Student: The target is a polyketide cyclase from Rhodobacterales, possibly just one domain of it: MHTPFDPHRPMRSWVATLDQLSLSDEAGDAEVTATLPPVFRRMYPEFRRHHVVSPEGQSFDSFRGYIRGLDATLPTMDDLETAPELCRWSLVRRPASAYCQLTGYVTGHPQLDWGSPVVTSTVFRIGPGLQWARTWSRFYRLTEYDPTILERMHATGVISRDAQMVQID

The starting binder is a nanobody, numbered sequentially along its chain: QVQLVETGGGLVQAGGSLRLSCATSGFIFSSKDMGWYRQAPGKERELVASITTGGSTNYADSVKGRFTISRDNAKNTISLEMNSLKPDDTAVYYCNIYDHDVIQLGNWGQGTQVTVSS

Predicted structure:
Amino acid sequence: MHTPFDPHRPMRSWVATLDQLSLSDEAGDAEVTATLPPVFRRMYPEFRRHHVVSPEGQSFDSFRGYIRGLDATLPTMDDLETAPELCRWSLVRRPASAYCQLTGYVTGHPQLDWGSPVVTSTVFRIGPGLQWARTWSRFYRLTEYDPTILERMHATGVISRDAQMVQID
Amino acid sequence: QVQLVETGGGLVQAGGSLRLSCATSGFIFSSKDMGWYRQAPGKERELVASITTGGSTNYADSVKGRFTISRDNAKNTISLEMNSLKPDDTAVYYCNIYDHDVIQLGNWGQGTQVTVSS
């Protein structure tokens, strides 16, 4: 069974699945975690840690809205001006993974600018013209796309040998 | 050139303690969030603990309350104090920079083996 995949919206079908779930307003974190598709189970604890300062709403409904926003929200000019750059990048997926990641070199981020390649968290959206991406945590400005970078990443051990490039244009 | 050198591993009985150390060079240490990671046989490398430039710490649930990360900006080092060790803590331990959005990094040291016998 093949579902059409859109590399600009790698999480779209999972977001749609999440939107159709229903839980009691009183569901606790354990029930939420048990109900979530596996792809979201690691994200929910991180969300709770980051957003727990406002406990009035349903944690599940708040999480769903947050995930929807990662897939749907376009960056503002301010978002892009302050975002780190990812250059010589490619979109990748391991065969066993339900999600994609970016690999490449980060600039304009003082903690990541030391010349080492990285693999990001889960990609939710890549903008038209390959100008930007949204991961779980942030926007990136995308510069030089390099579909050949994966061979270098395998050779240096940054990414596992079974990771594959995902075509995108 | 970035260097990361982990020391302090060894064989210890369950319930025991170890203190790991990481010496760093080749980058501005005081401007980096740092982490301790571990990789058990047959598993992916995972974050165990992180510490920000300001000293705020975070821990994986499996080690919370038992492990303590610390940093010394004057010596360009981070440490991991591990108490109440369990066989499930058996792994090679690595240090590196930490970023919330970066899952894998390209520059790793050789790591230090921690083996916890029952």

How does it sit?

Tutor: All structures and binding effects here are computed predictions, not laboratory measurements. The binder's CDR3 runs along the target's strand, pairing backbones with Pro117, Val119 and Ser121. CDR1 meets the target's Pro110 and Gln111, the binder's Val2 and Phe27 rest against target Trp114, and framework Glu44 forms a salt bridge with target Arg94. This design is our reference until a candidate beats it.

Student: Does D99Y+L105I+N107H improve complementarity at the interface?

Tutor: No, predicted binding worsens sharply, and no reliable pose emerges. The binder's Asp99 forms a salt bridge with target Arg138, which tyrosine cannot keep, while its Leu105 and Asn107 only graze the target. The lost charge may matter, but the changes cannot be separated.

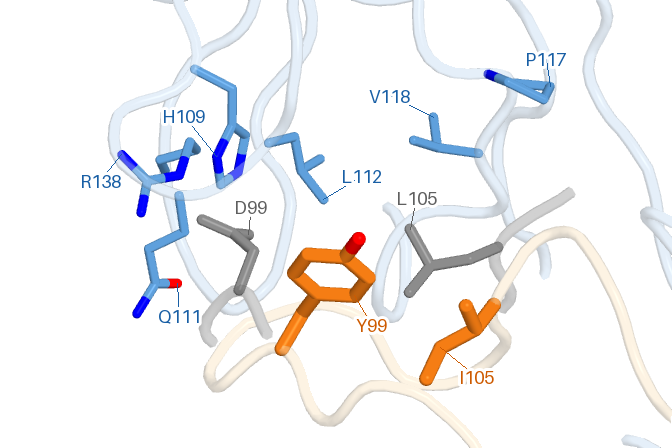
D99Y and L105I, with old side chains gray, new ones orange, and target residues, including Val118 and Arg138, blue. The close-ups each come from a single predicted structure, whose polar contacts are dashed; a bond that most other predictions lack is treated as absent in the text.

Student: Does N107Q alone improve binding?

Tutor: No, it is predicted to make binding worse. The binder's Asn107 just brushes target Ser116, and the longer glutamine leaves the pose uncertain. So faint a contact doesn't explain the loss.

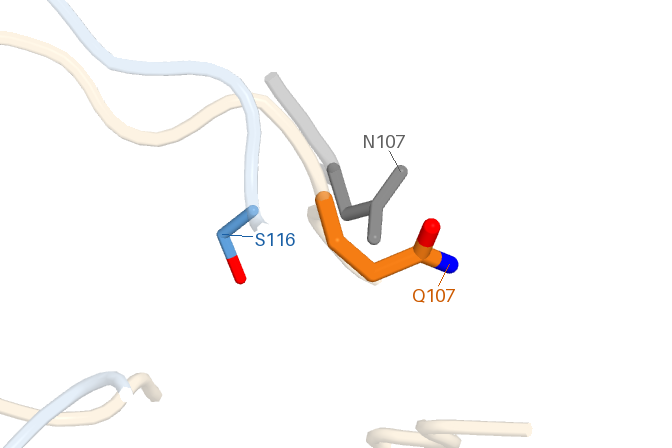
N107Q beside target Ser116.

Student: Does binding get worse or better with S31E+Q104L+L105I?

Tutor: Better, by the prediction, so this becomes the reference. The binder's Glu31 grazes target Gln111, as serine did. Leu104 trades glutamine's backbone pairing with target Val119 for contact with target Leu112. Ile105 pairs backbones with target Pro117 and nestles against the target's Val118, Met153, Thr156 and Ile159.

Elsewhere, the binder's Val2 and Phe27 leave target Trp114, its Lys32 and Asp33 gain hydrogen bonds to target Gln111, and its Asp99 gains one to target His109. Better hydrophobic burial is a plausible cause, though no single change can take the credit.

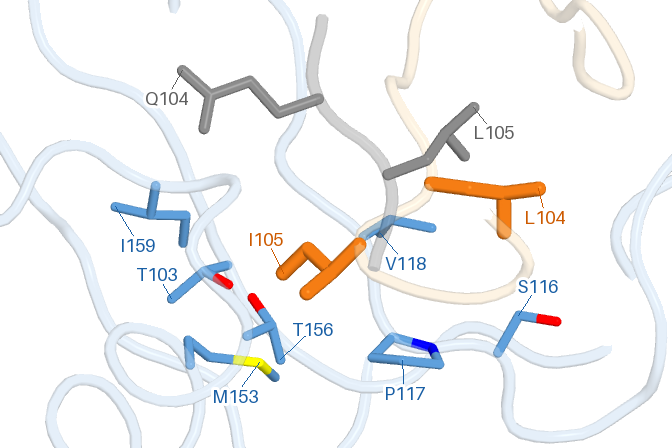
L105I and Q104L near target Pro117, Val118, Met153 and Ile159.

Student: Does D101Q improve the fit?

Tutor: No, modelled binding worsens greatly, with no dependable pose. The binder's Asp101 hydrogen-bonds to the target's Ser121, Thr135, Ser137 and Tyr140 and lies against Arg138. A short carboxylate suits that cluster of donors, whereas glutamine is longer and neutral.

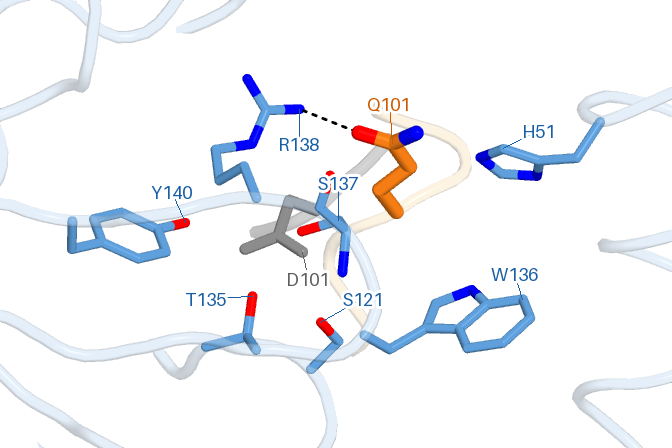
D101Q among target Ser121, Thr135, Ser137, Arg138 and Tyr140.

Student: Does I105F strengthen binding?

Tutor: No, it is predicted to weaken it greatly. Phenylalanine reaches the target's Val119 and Val158 but loses Ile159 and the backbone bond to Pro117. The binder's Asp99 and His100 also lose hydrogen bonds to target His109 and Arg138, respectively. The ring probably pushes the loop out of position.

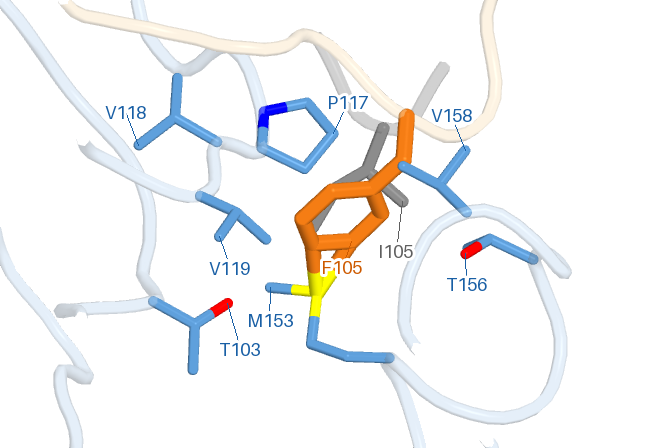
I105F near target Pro117, Val118, Val119, Met153 and Val158.

Student: Is binding worse or better with Y98S?

Tutor: Much worse, the prediction says, and the binder has no trustworthy placement. Its Tyr98 hardly reaches target Gln111, so direct contacts don't account for this. Perhaps the ring supports CDR3's shape.

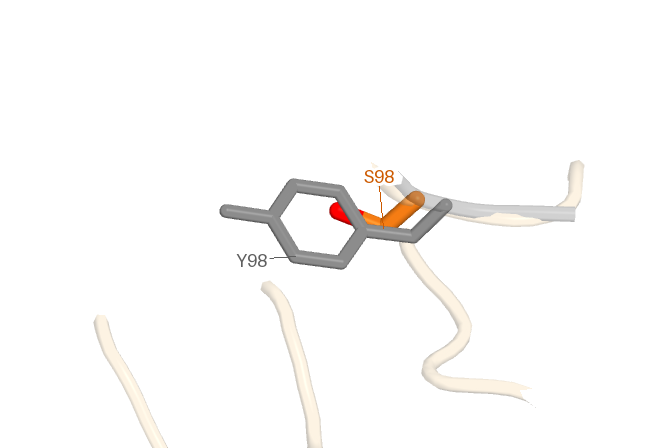
Y98S, with no target residue close enough to draw.

Student: Does D33G improve complementarity?

Tutor: No, computed binding worsens. Glycine keeps the backbone hydrogen bond to target Gln111 but has no side chain to rest against it. The binder's Lys32 gains contact with Gln111 and its Glu44 with target Ser160, yet its His100 loses the bond to target Arg138. Added flexibility may contribute.

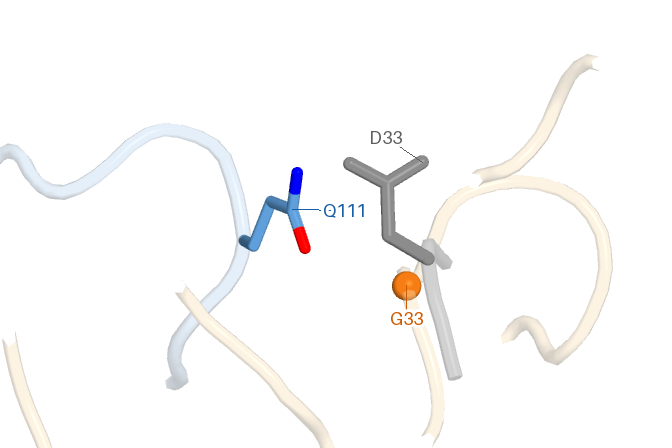
D33G beside target Gln111.

Student: Does D33E+V102K+I105V improve binding?

Tutor: No, it is expected to make binding far worse, and no credible pose remains. The changes lengthen the side chain facing target Gln111, put a charge where valine meets target Val118 and Thr120, and trim the side chain reaching target Met153 and Ile159. Any of them could be responsible.

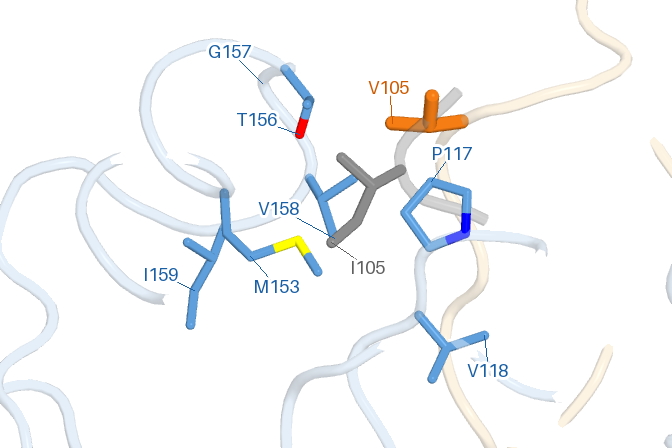
I105V near target Pro117, Val118, Met153 and Ile159.

Student: Which way does binding go with D101F?

Tutor: Far worse in the prediction, with the pose unresolved. Phenylalanine's side chain cannot hydrogen-bond to the target's Ser121, Thr135, Ser137 or Tyr140. Together with glutamine's result, this suggests the site needs aspartate's size and charge.

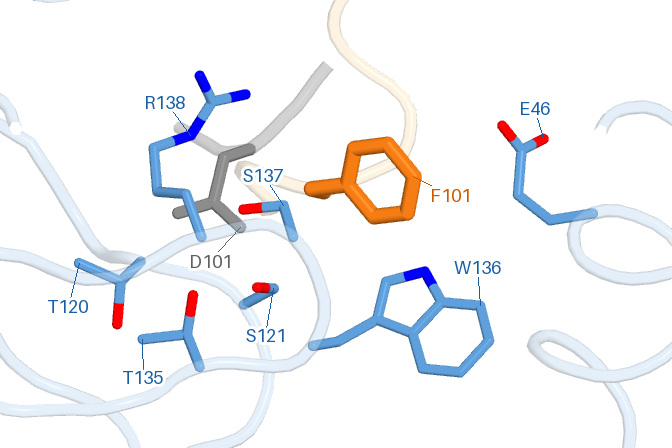
D101F near target Ser121, Thr135, Ser137 and Arg138.

Student: Does Y98F improve the interface?

Tutor: Yes, predicted binding improves, and this becomes the reference. Both rings only skim target Gln111, so contacts leave the gain unexplained. Given serine's result, I infer that the ring is useful and the hydroxyl dispensable.

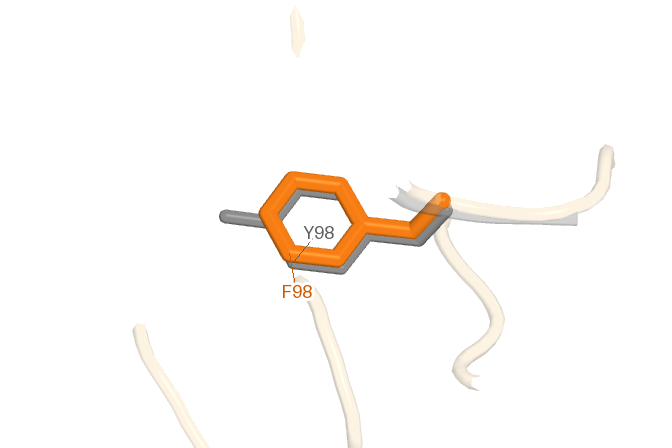
Y98F, with no target residue near enough to show.

Student: Does D33N help binding?

Tutor: Yes, it is predicted to, and we carry it forward as the reference. Asparagine keeps the backbone bond and close contact with target Gln111, although a further hydrogen bond that aspartate makes there in the Phe98 design disappears. The contacts don't explain the gain, but a neutral group of similar size may be easier to bury.

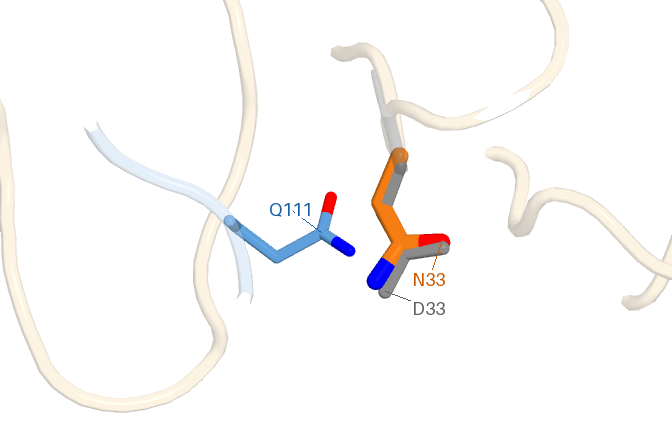
D33N beside target Gln111.

Student: Does binding get worse or better with V102L?

Tutor: Much worse, as modelled. The binder's Val102 sits against target Val118 and Thr120. Leucine keeps those and adds the target's Val106, His109 and Tyr140, but the binder's Arg45 loses its hydrogen bond to the backbone of target Thr156. The extra contacts may reflect crowding that shifts the binder.

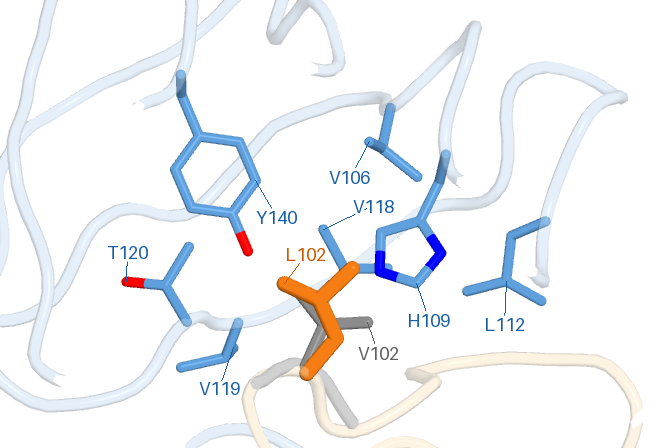
V102L among target Val106, His109, Val118, Thr120 and Tyr140.

Student: Does L104T improve complementarity?

Tutor: No, predicted binding worsens considerably. Threonine pairs backbones with target Val119 and touches Val158, but gives up target Leu112, while the binder's Ile105 loses target Val158 and Ile159. The new hydrogen bond apparently cannot repay the lost hydrophobic contact.

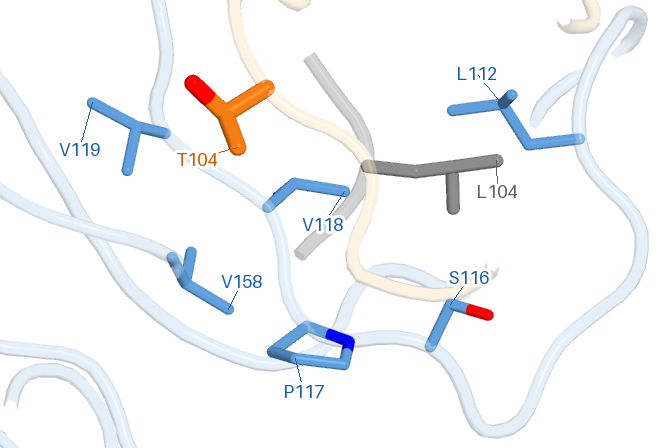
L104T near target Leu112, Val119 and Val158.

Student: Does K32T+I97V+L104W improve binding?

Tutor: No, it is computed to make binding far worse, without a settled pose. In the reference, the binder's Lys32 bonds to the backbone of target Gln111, its Ile97 grazes target Gln111 and Leu112, and its Leu104 leans on Leu112. Shortening the first two or enlarging the last could each disturb that region.

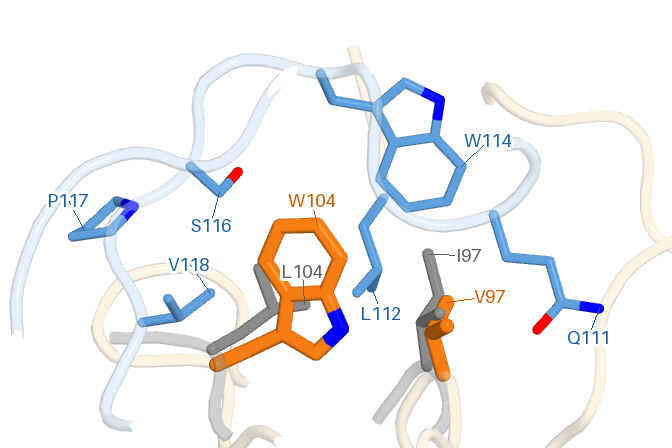
L104W and I97V near target Gln111, Leu112 and Trp114.

Student: Is binding worse or better with K32Y?

Tutor: Far worse, according to the prediction, and no convincing pose appears. Lysine's flexible chain can bring its amine to the backbone of target Gln111, which a rigid tyrosine probably cannot imitate.

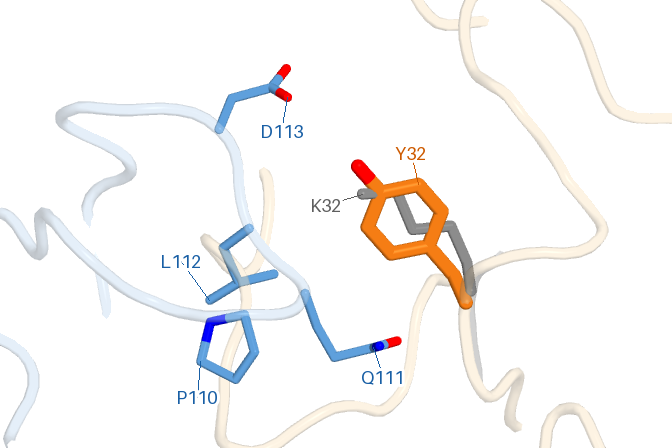
K32Y laid onto the earlier design's pose, near target Pro110, Gln111, Leu112 and Asp113.

Student: Does N33G improve the fit?

Tutor: No, expected binding worsens sharply, and the placement becomes unreliable. Glycine removes the side chain lying against target Gln111. It also lost to aspartate, so a small side chain seems useful here, for contact or for steadying CDR1.

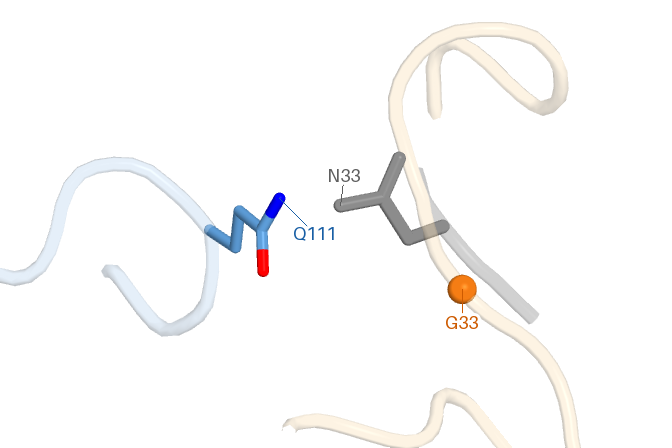
N33G beside target Gln111.

Student: Does H100P improve binding?

Tutor: No, it is predicted to make binding worse. The binder's His100 hydrogen-bonds to target Arg138, whereas proline only brushes Ser137 and Arg138. The missing bond is a likely cause, and proline may also constrain the backbone next to the binder's Asp101.

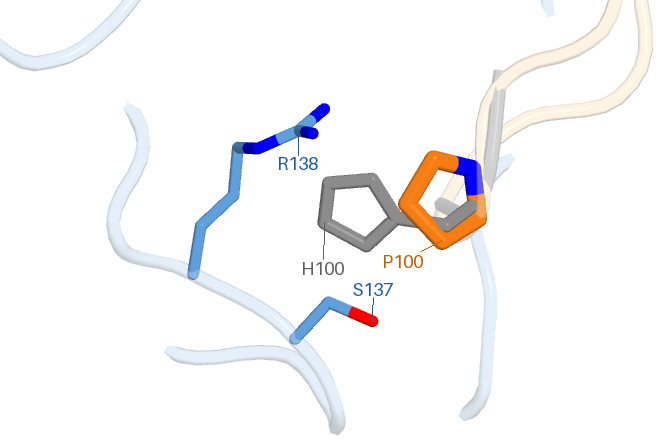
H100P beside target Ser137 and Arg138.

Student: Which way does binding go with L104Y?

Tutor: Much worse, in the prediction. Tyrosine keeps leucine's contact with target Leu112 and adds target Ser116 and Pro117, so the contacts alone don't explain it. With threonine also losing, the position seems to prefer a medium-sized aliphatic side chain.

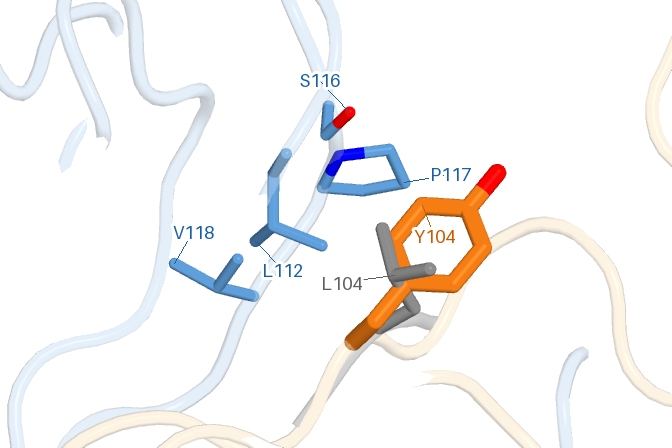
L104Y near target Leu112, Ser116, Pro117 and Val118.

Student: Which design is best overall?

Tutor: The one carrying S31E+D33N+Y98F+Q104L+L105I, which has a confidently modelled interface and is predicted to bind far better than the start: QVQLVETGGGLVQAGGSLRLSCATSGFIFSEKNMGWYRQAPGKERELVASITTGGSTNYADSVKGRFTISRDNAKNTISLEMNSLKPDDTAVYYCNIFDHDVILIGNWGQGTQVTVSS

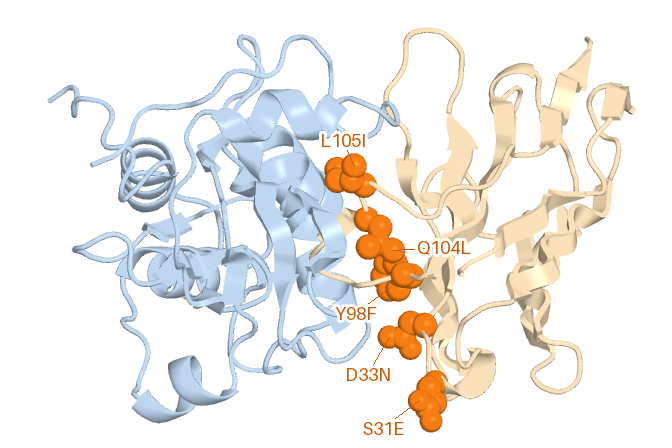
The final complex, with the target pale blue, the binder pale orange, and side chains that differ from the start as orange spheres.

Student: So what does this target want from a binder?

Tutor: The predictions favor a CDR3 that pairs backbones with the target's Pro117, Val119 and Ser121, anchored by Asp101 among the target's hydroxyl groups. The binder's Asp99 and His100 engage target Arg138. Moderately sized hydrophobic side chains follow: Val102 against target Val118 and Thr120, Leu104 against target Leu112, and Ile105 against the patch around target Met153 and Ile159.

They also favor the binder's Phe98, despite its minimal contact, and Lys32 and Asn33 facing target Gln111. Framework Glu44 and Asp61 form salt bridges with target Arg94 and Arg49, and Arg45 and Trp108 meet target Thr156, though none of these framework positions is varied.

On the binder, the predictions argue against replacing Asp101, removing the ring at 98, lengthening Asn107, or placing tyrosine at 32, glycine at 33, proline at 100 or threonine at 104. They also discourage extra bulk at 102, 104 and 105, where touching more of the target comes with weaker predicted binding.